Client: How does an antibody grip a surface where oily side chains sit among charged ones? This largely helical site on an Hpt domain-containing protein from Geobacteraceae mixes phenylalanines and leucine with several glutamates and an arginine.

The target is: MKNAEKSDRIVVQVDAEIQEAIPFFLELRKKNIAEIMTALNDKDYDQVKRLGHNIKGSGGSYGFDEVSRIGLDLETAALEQNDNAMRNLTGELEDYLARVEIVYV

My starting antibody Fv is: VH: QVQLQQPGAELVRPGASVKLSCKASGYTFTDHPINWFKQRPDQGLEWIGRIVTRKGVAHYNQKFKDKAILTVDRSSSTAYMQLSSLTSEDSAVYYCTRIDYLGYDGNPYDYWGQGTSVTVSS VL: DVVMTQTPLSLPVSLGDQASISCRSSQTLLLGDLGSFLHWYLQKPGQSPKLLIYKASDRASGVPDRFSGSGSGTDFTLKISRVEAEDLGVYFCSQGLQDPYTFGGGTKLEIK

A model of the two together, with the target as the first chain:
């Protein structure tokens, strides 16, 4: 029901050839949100940096450029130890993942 | 409960065509692509292609692009594969499938039709 | 095409034996941080194939823990720790990351 509560969908077109991997990609990014929140609560900004770096590198291959941008911004915010920015970016990632609609082509 | 229903057998003559059906039930047909596989006796499986049921767009193994045509009828939740210019090499069991390696509950779900045995003989 | 090579083609066993089946792909099946997209199917006589192991090592629902998958990248192994009569049939490895989707040639597990 969470997806039904969003007002706008973000359409991402994905090559049907790689369709079996996409649910695993999205699920792993959702696990990253929980990992980032744990790291933030522990003030482990090195871990947030590592997670941001991995997220940054992950999205482009699957057509999720917004995921990669958020990953880069998380990495930058972690280097600056900007806790508020990291929390806001994590919220952006969560919102993005809840709004995305996959269209296989 | 998800089911893919296929006719059990087809006997056809060389040079003819046959249209195989795969009737889906128990789920929203347009949410999941359908794949087709060929299995000859004592041989492995070959992927023929997939059809994206929402848009009716098919993707083919190049080996089968001049042999098979995949279509859907969304109103009856049925996928079709037409095989043309049949030869003895086309005698096989043909499966339609829907396979989700990450389902709604985190578990995989693989759904196979029971297969249609096509026999091409004079 | 990704070539999937299974060995052995025939594996005679006694009930209770350990069995081991190898699958090698001609290209890596590792996809970044998502794991290796190598799957194992069992086809019992007269039946459609049925998923057994997915992503190299994860058991499908209802698959007993005597089945285990291992490996990464290009080299994969399926093990059955104690073969039971219900395990007899043909085992296939498969990949679905690149069109055309491809299968290994199969391994027939049978009673000696």
């Amino acid at each position: 029901m969470k997806n039904a509560e969003k007002s706008d969908r973000i359409v991402v077109q994905v090559d049907a050839e790689i369709q079996e991997a996409i649910p695993f990609f999205l699920e792993l990014r959702k696990k990253n949100i929980a990992e980032i929140m744990t790291a933030l609560n522990d003030k482990d900004y090195d871990q947030v940096k590592r997670l941001g770096h991995n997220i940054k590198g992950s999205g482009g291959s699957y057509g999720f450029d917004e995921v990669s941008r958020i990953g880069l911004d998380l990495e930058t915010a972690a280097l600056e130890q900007n806790d508020n920015a990291m929390r806001n970016l994590t919220g952006e990632l969560e919102d993005y993942l809840a709004r995305v609609e996959i269209v296989y082509v | 409960q998800v089911q893919l229903q296929q006719p059990g057998a087809e006997l056809v003559r060389p040079g003819a065509s046959v249209k195989l059906s795969c009737k889906a039930s128990g789920y929203t047909f347009t949410d999941h692509p359908i794949n087709w596989f060929k299995q000859r006796p004592d041989q492995g499986l070959e992927w023929i292609g997939r059809i994206v049921t929402r848009k009716g767009v098919a993707h083919y193994n190049q080996k089968f692009k001049d042999k098979a045509i995949l279509t859907v009828d969304r109103s009856s939740s049925t996928a079709y594969m037409q095989l043309s210019s049949l030869t003895s090499e086309d005698s096989a069991v043909y499966y339609c499938t829907r396979i989700d390696y990450l389902g709604y509950d985190g578990n995989p779900y693989d759904y196979w039709g029971q297969g249609t045995s096509v026999t091409v003989s004079s | 095409d990704v070539v999937m090579t299974q060995t052995p083609l025939s594996l005679p066993v006694s009930l209770g034996d350990q069995a081991s089946i190898s699958c090698r792909s001609s290209q890596t099946l590792l996809l970044g941080d998502l794991g290796s997209f190598l799957h194992w199917y069992l086809q019992k006589p007269g039946q459609s194939p049925k998923l057994l192991i997915y992503k190299a090592s994860d058991r499908a629902s209802g698959v007993p823990d005597r089945f285990s998958g291992s490996g990464s990248g290009t080299d994969f192994t399926l093990k059955i720790s104690r073969v039971e009569a219900e395990d007899l049939g043909v085992y296939f490895c498969s990949q679905g990351l690149q069109d055309p989707y491809t299968f290994g040639g199969g391994t027939k597990l049978e009673i000696k």

Consultant: It has to cover the hydrophobic patches without burying charges that lack partners. Every structure and binding outcome here is computed, not measured. Binder residues carry HC or LC for heavy or light chain, and numbering is sequential along each chain.

Client: HC P33 grazes target Q19, while LC D33 rests against target L28 and forms a salt bridge with R29. Do HC P33A and LC D33N strengthen binding?

Consultant: No, predicted binding weakens sharply, and no reliable pose emerges. Asparagine keeps aspartate's shape but lacks its charge, so losing the salt bridge is a plausible cause, though removing the proline may also matter.

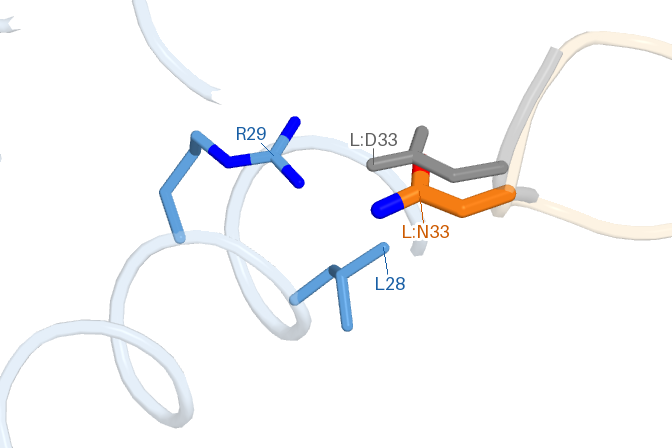
LC D33N is overlaid on the parent pose near target L28 and R29, with the old side chain gray, the new one orange and target residues blue. These views use one predicted model apiece and draw its polar contacts as dashes; the text counts only contacts that most of the models share.

Client: HC Y101 lies against target E20 and F24, and LC F37 against those two and A21. Give me a call on HC Y101F with LC F37W: keep, cut, or indifferent?

Consultant: Cut; modelled binding is far worse. The new contacts are uncertain. Both positions stay aromatic, so perhaps the tyrosine hydroxyl matters, or tryptophan is too large for the space.

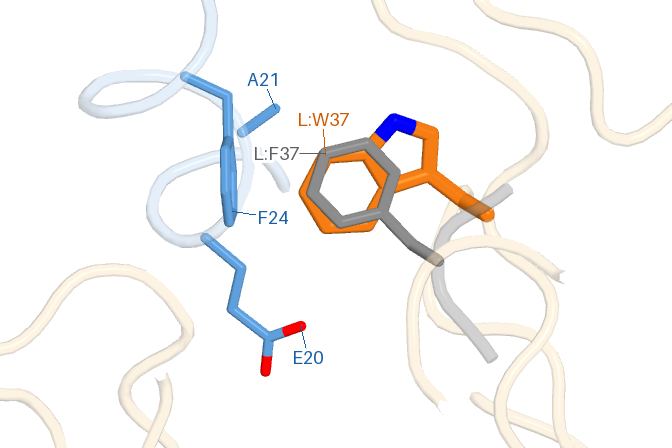
LC F37W is shown with target E20, A21 and F24.

Client: LC L31 contacts target Y62, and LC G96 skims target E17 and E20. Is the binder improved by LC L31W with LC G96S?

Consultant: It appears not; predicted binding drops steeply, with no dependable placement. Both edits add bulk, and either could crowd the interface.

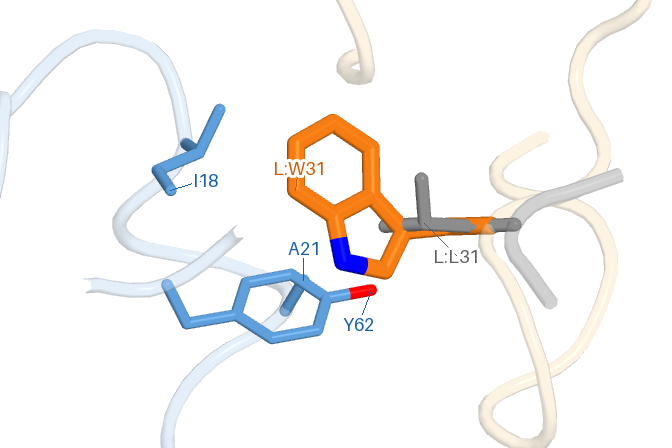
LC L31W is overlaid on the parent pose near target I18, A21 and Y62.

Client: Return to the rings covering target E20, A21 and F24. True or false: with HC Y101L and LC F37G, the binder no longer binds as well as the parent sequence.

Consultant: True, it is predicted to bind far less well, and its pose is unresolved. Removing both rings probably leaves a hollow around target F24.

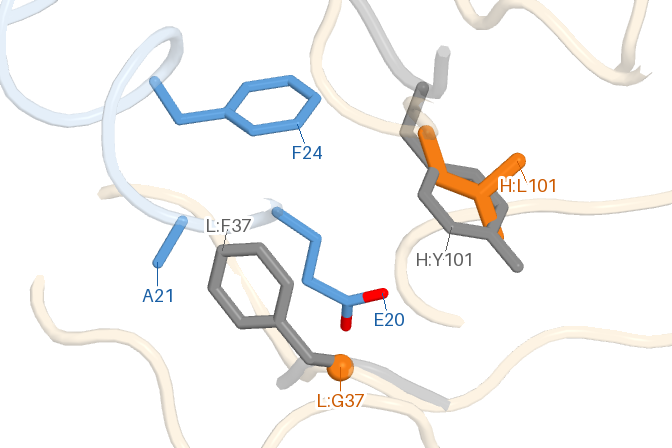
HC Y101L and LC F37G are overlaid on the parent pose near target E20, A21 and F24.

Client: HC L102 sits against target P23, F24 and E27, while LC Q98 brushes target E17. Do HC L102F and LC Q98L give stronger binding?

Consultant: No, computed binding is much weaker, without a trustworthy pose. A rigid ring may not fit where leucine meets the helix, but this trial cannot separate the edits.

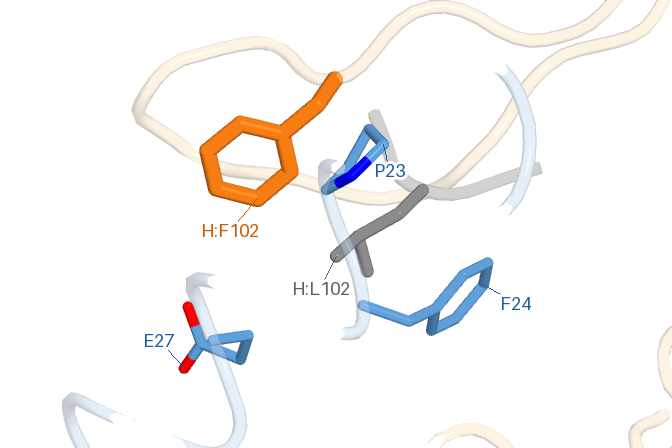
HC L102F is overlaid on the parent pose near target P23, F24 and E27.

Client: HC L102I changes that same leucine, and HC R54S replaces an arginine that just reaches the target's own I102. Keep the pair, cut it, or indifferent?

Consultant: Cut; predicted binding worsens. HC I102 retains target P23 and F24 but loses E27, suggesting that branching nearer the backbone shortens its reach. HC S54 makes no lasting contact. Elsewhere, LC D99 loses its backbone hydrogen bond to target E17, and HC H59 takes over packing against target A16 as HC R50 hydrogen-bonds to that residue's backbone.

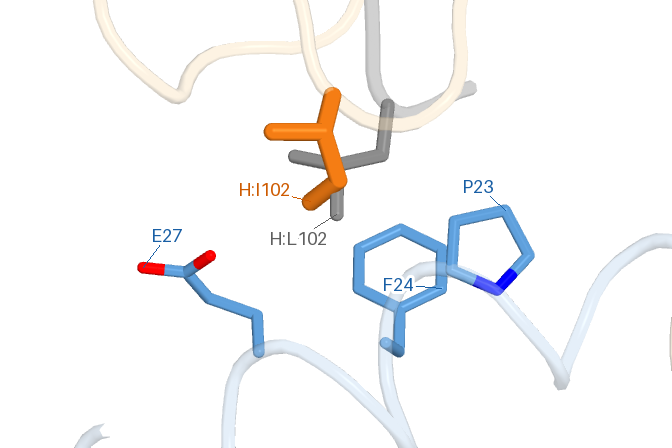
HC L102I is shown with target P23, F24 and E27.

Client: Is the binder improved by LC D33F alone, replacing the aspartate that meets target L28 and R29?

Consultant: It appears not; modelled binding is far poorer, and the contacts cannot be placed. Phenylalanine might suit a neighbouring leucine, but it cannot form the salt bridge and needs much more room.

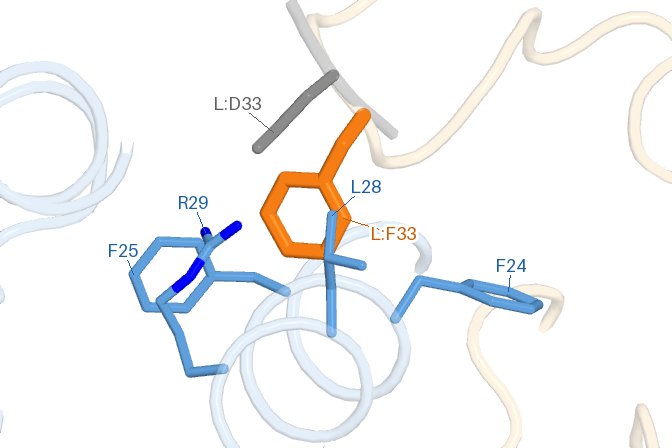
LC D33F is overlaid on the parent pose near target F24, F25, L28 and R29.

Client: HC K55 lightly touches target V103 and V105, and LC G96 borders target E17 and E20. True or false: HC K55R with LC G96D falls short of the parent sequence.

Consultant: True, expected binding is much weaker, with no settled pose. The HC edit preserves charge, so I suspect the new aspartate, which adds bulk and negative charge beside two glutamates.

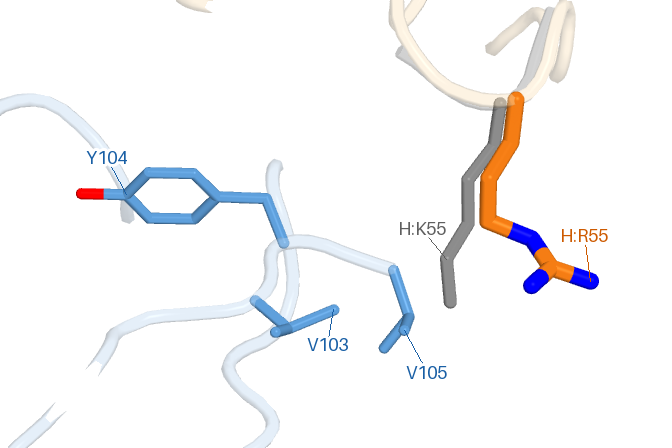
HC K55R is overlaid on the parent pose near target V103, Y104 and V105.

Client: HC R54 grazes target I102, and LC D33 pairs with target R29 beside L28. Do HC R54L and LC D33E bring stronger binding?

Consultant: No, predicted binding weakens, and the pose is uncertain. The loss is smaller than in the trials placing asparagine or phenylalanine at LC 33. That could mean charge helps while length still matters, although the HC edit clouds the comparison.

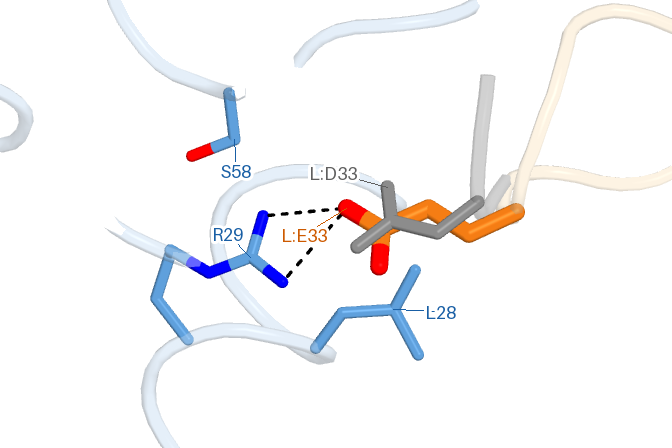
LC D33E is shown with target L28, R29 and S58.

Client: LC L97 makes only glancing contact with target E17 and E20. What is your call on LC L97I?

Consultant: Keep; computed binding improves, and this becomes the parent sequence. Isoleucine touches the same glutamates just as lightly, so the contacts do not explain the gain.

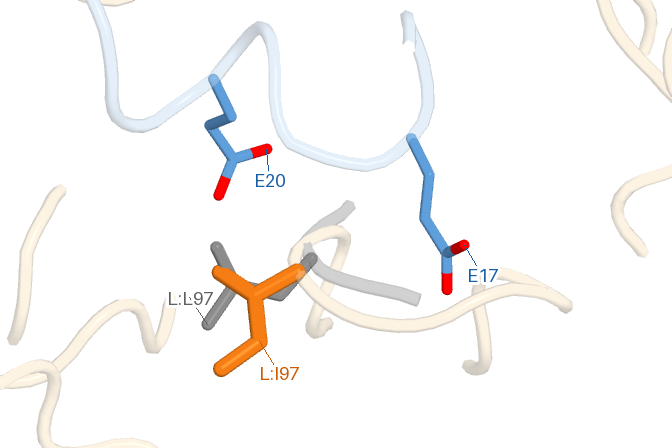
LC L97I is shown with target E17 and E20.

Client: LC Y101 skims target A16, E17 and Q19. Is the binder improved by LC Y101D?

Consultant: It appears not; predicted binding falls heavily, leaving no reliable pose. Trading a broad ring for a carboxylate near target E17 probably costs shape complementarity and adds repulsion.

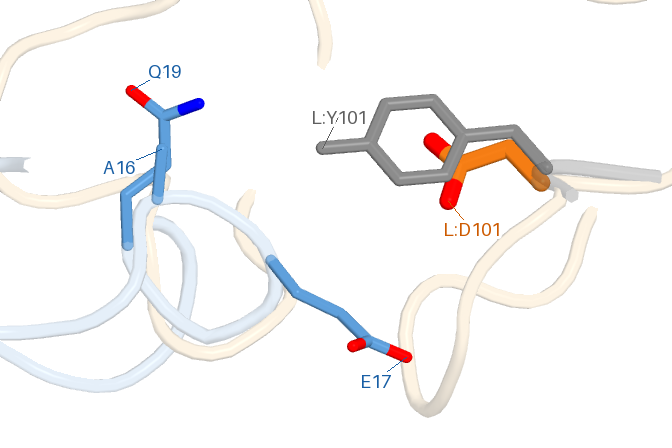
LC Y101D is overlaid on the parent pose near target A16, E17 and Q19.

Client: True or false: with LC G96V alone, replacing the glycine bordering target E17 and E20, binding no longer matches the parent sequence.

Consultant: True, modelled binding is far weaker. The valine presses against target E20, and HC V52, HC R54 and HC P108 gain contacts with target V105, V103 and F24, respectively. However, HC L102 loses target F24 and E27. A side chain here may shift the whole fit, which would agree with the serine and aspartate trials.

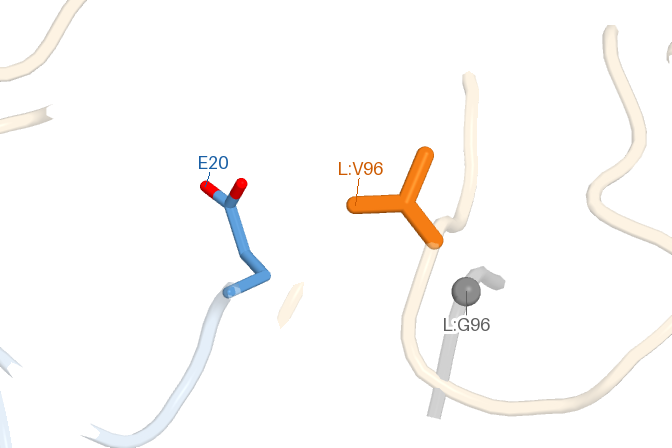
LC G96V is shown with target E20.

Client: In the current parent sequence, LC L31 only brushes target A21 and Y62. Does LC L31T strengthen binding?

Consultant: No, predicted binding weakens greatly, and the placement is unclear. Such light contacts hardly explain that. Since the tryptophan trial also fares badly, leucine's particular shape may support this loop.

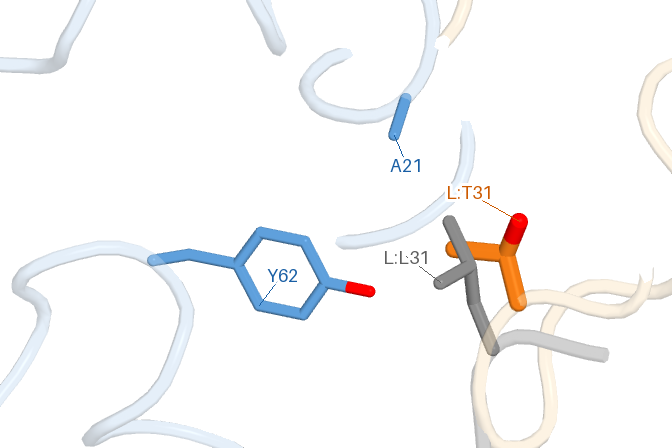
LC L31T is shown with target A21 and Y62.

Client: HC K55 now rests on target V105, and LC Q98 grazes target E17. Keep, cut, or indifferent on HC K55Y with LC Q98H?

Consultant: Keep; expected binding improves, and both join the parent sequence. HC Y55 lies against target V103, while LC H98 still only grazes target E17. A ring plausibly suits that valine-bearing strand better than a charged lysine, but either edit could supply the gain.

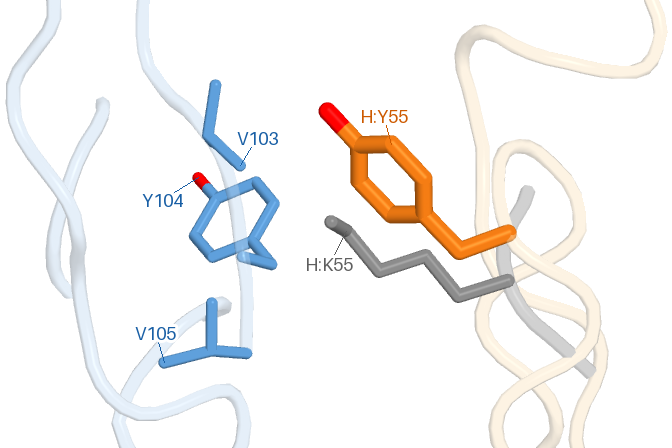
HC K55Y is shown with target V103, Y104 and V105.

Client: HC R50 contacts target A16. LC D99 touches target E17 and makes a backbone hydrogen bond with it, bringing their negative charges close. Is the binder improved by HC R50S with LC D99F?

Consultant: It appears so; predicted binding strengthens, and both carry forward. LC F99 keeps the hydrogen bond and covers target A16 and E17. HC S50 has no stable contact, but HC H59 now meets target A16, and LC Y101 settles against target E17. Relieved repulsion and room freed by the smaller serine may both contribute.

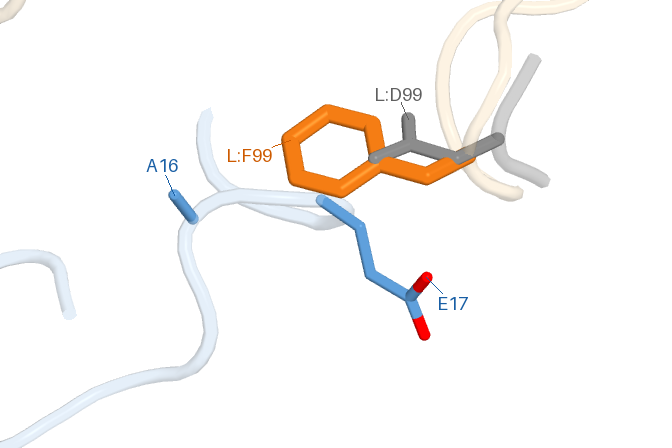
LC D99F is shown with target A16 and E17.

Client: HC P33 just reaches target Q19, as LC G32 does target Y62. True or false: with HC P33T and LC G32Y, the binder no longer binds as well.

Consultant: False; it is predicted to bind about as well, and the parent sequence stays unchanged. HC T33 hydrogen-bonds to target Q19. LC Y32 hydrogen-bonds to target N54 and lies across N54, G57 and S58. The cost of shedding water or reshaping loops may offset these contacts.

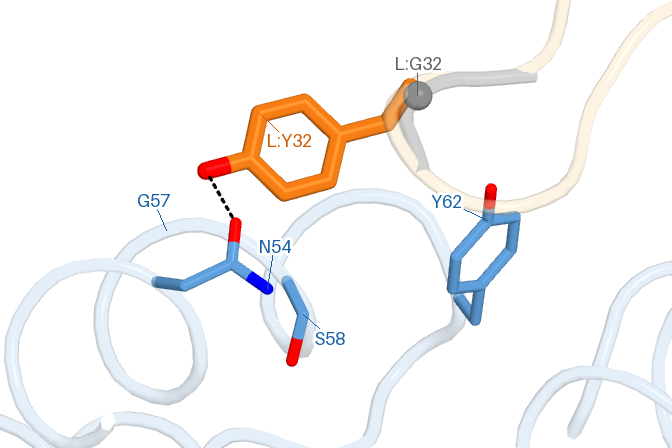
LC G32Y is shown with target N54, G57, S58 and Y62.

Client: HC Y101 covers target E20 and F24. LC Y101 now touches target E17 and hydrogen-bonds to the backbone of A16 and E17. Do HC Y101H and LC Y101N bring stronger binding?

Consultant: No, computed binding is far weaker, with no dependable pose. These smaller polar side chains probably cannot match the tyrosines' reach and packing, though their separate effects are unknown.

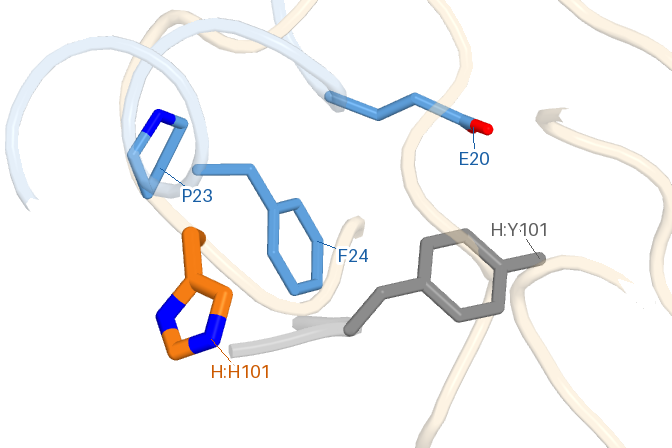
HC Y101H is overlaid on the parent pose near target E20, P23 and F24.

Client: Which design comes out best overall?

Consultant: The one carrying HC R50S, HC K55Y, LC L97I, LC Q98H and LC D99F. Its predicted binding is far better than the starting design's, and its interface is modelled with confidence.

Its sequence is: VH: QVQLQQPGAELVRPGASVKLSCKASGYTFTDHPINWFKQRPDQGLEWIGSIVTRYGVAHYNQKFKDKAILTVDRSSSTAYMQLSSLTSEDSAVYYCTRIDYLGYDGNPYDYWGQGTSVTVSS VL: DVVMTQTPLSLPVSLGDQASISCRSSQTLLLGDLGSFLHWYLQKPGQSPKLLIYKASDRASGVPDRFSGSGSGTDFTLKISRVEAEDLGVYFCSQGIHFPYTFGGGTKLEIK

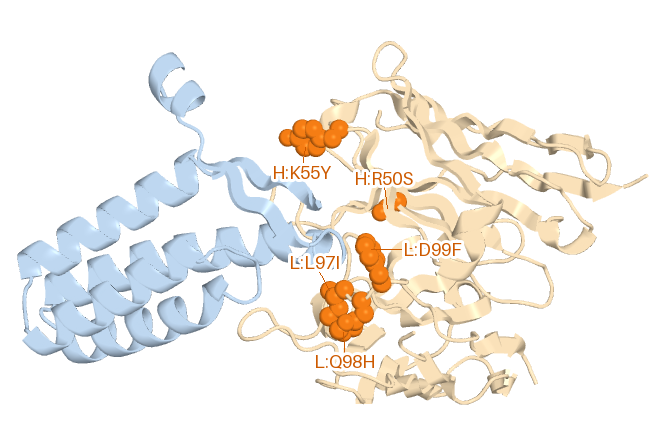
The final complex shows the target in pale blue, the binder in pale orange and side chains that differ from the start as orange spheres.

Client: So what does this target want from a binder?

Consultant: The predictions favor a closely fitted, largely hydrophobic collar around target F24, made of HC Y101, HC L102, LC F37, LC Y54 and LC K55. Beside it, LC L34 covers target F25, L28 and Y62. They also favor specific polar partners: the short, acidic LC D33 for target R29, and a hydrogen bond from LC H39 to target E20, which LC I97 also contacts.

Around target A16 and E17, they favor rings: HC H59, LC F99 and LC Y101, with the two LC residues also making hydrogen bonds. A small HC 50 and an aromatic HC 55 are supported only as parts of paired edits.

They argue against acids near target E17 and E20, enlarging LC G96, replacing LC L31 or LC D33, and reshaping HC Y101, HC L102 or LC F37, though the evidence for those three also comes from pairs. Extra contacts at the rim do not necessarily improve predicted binding.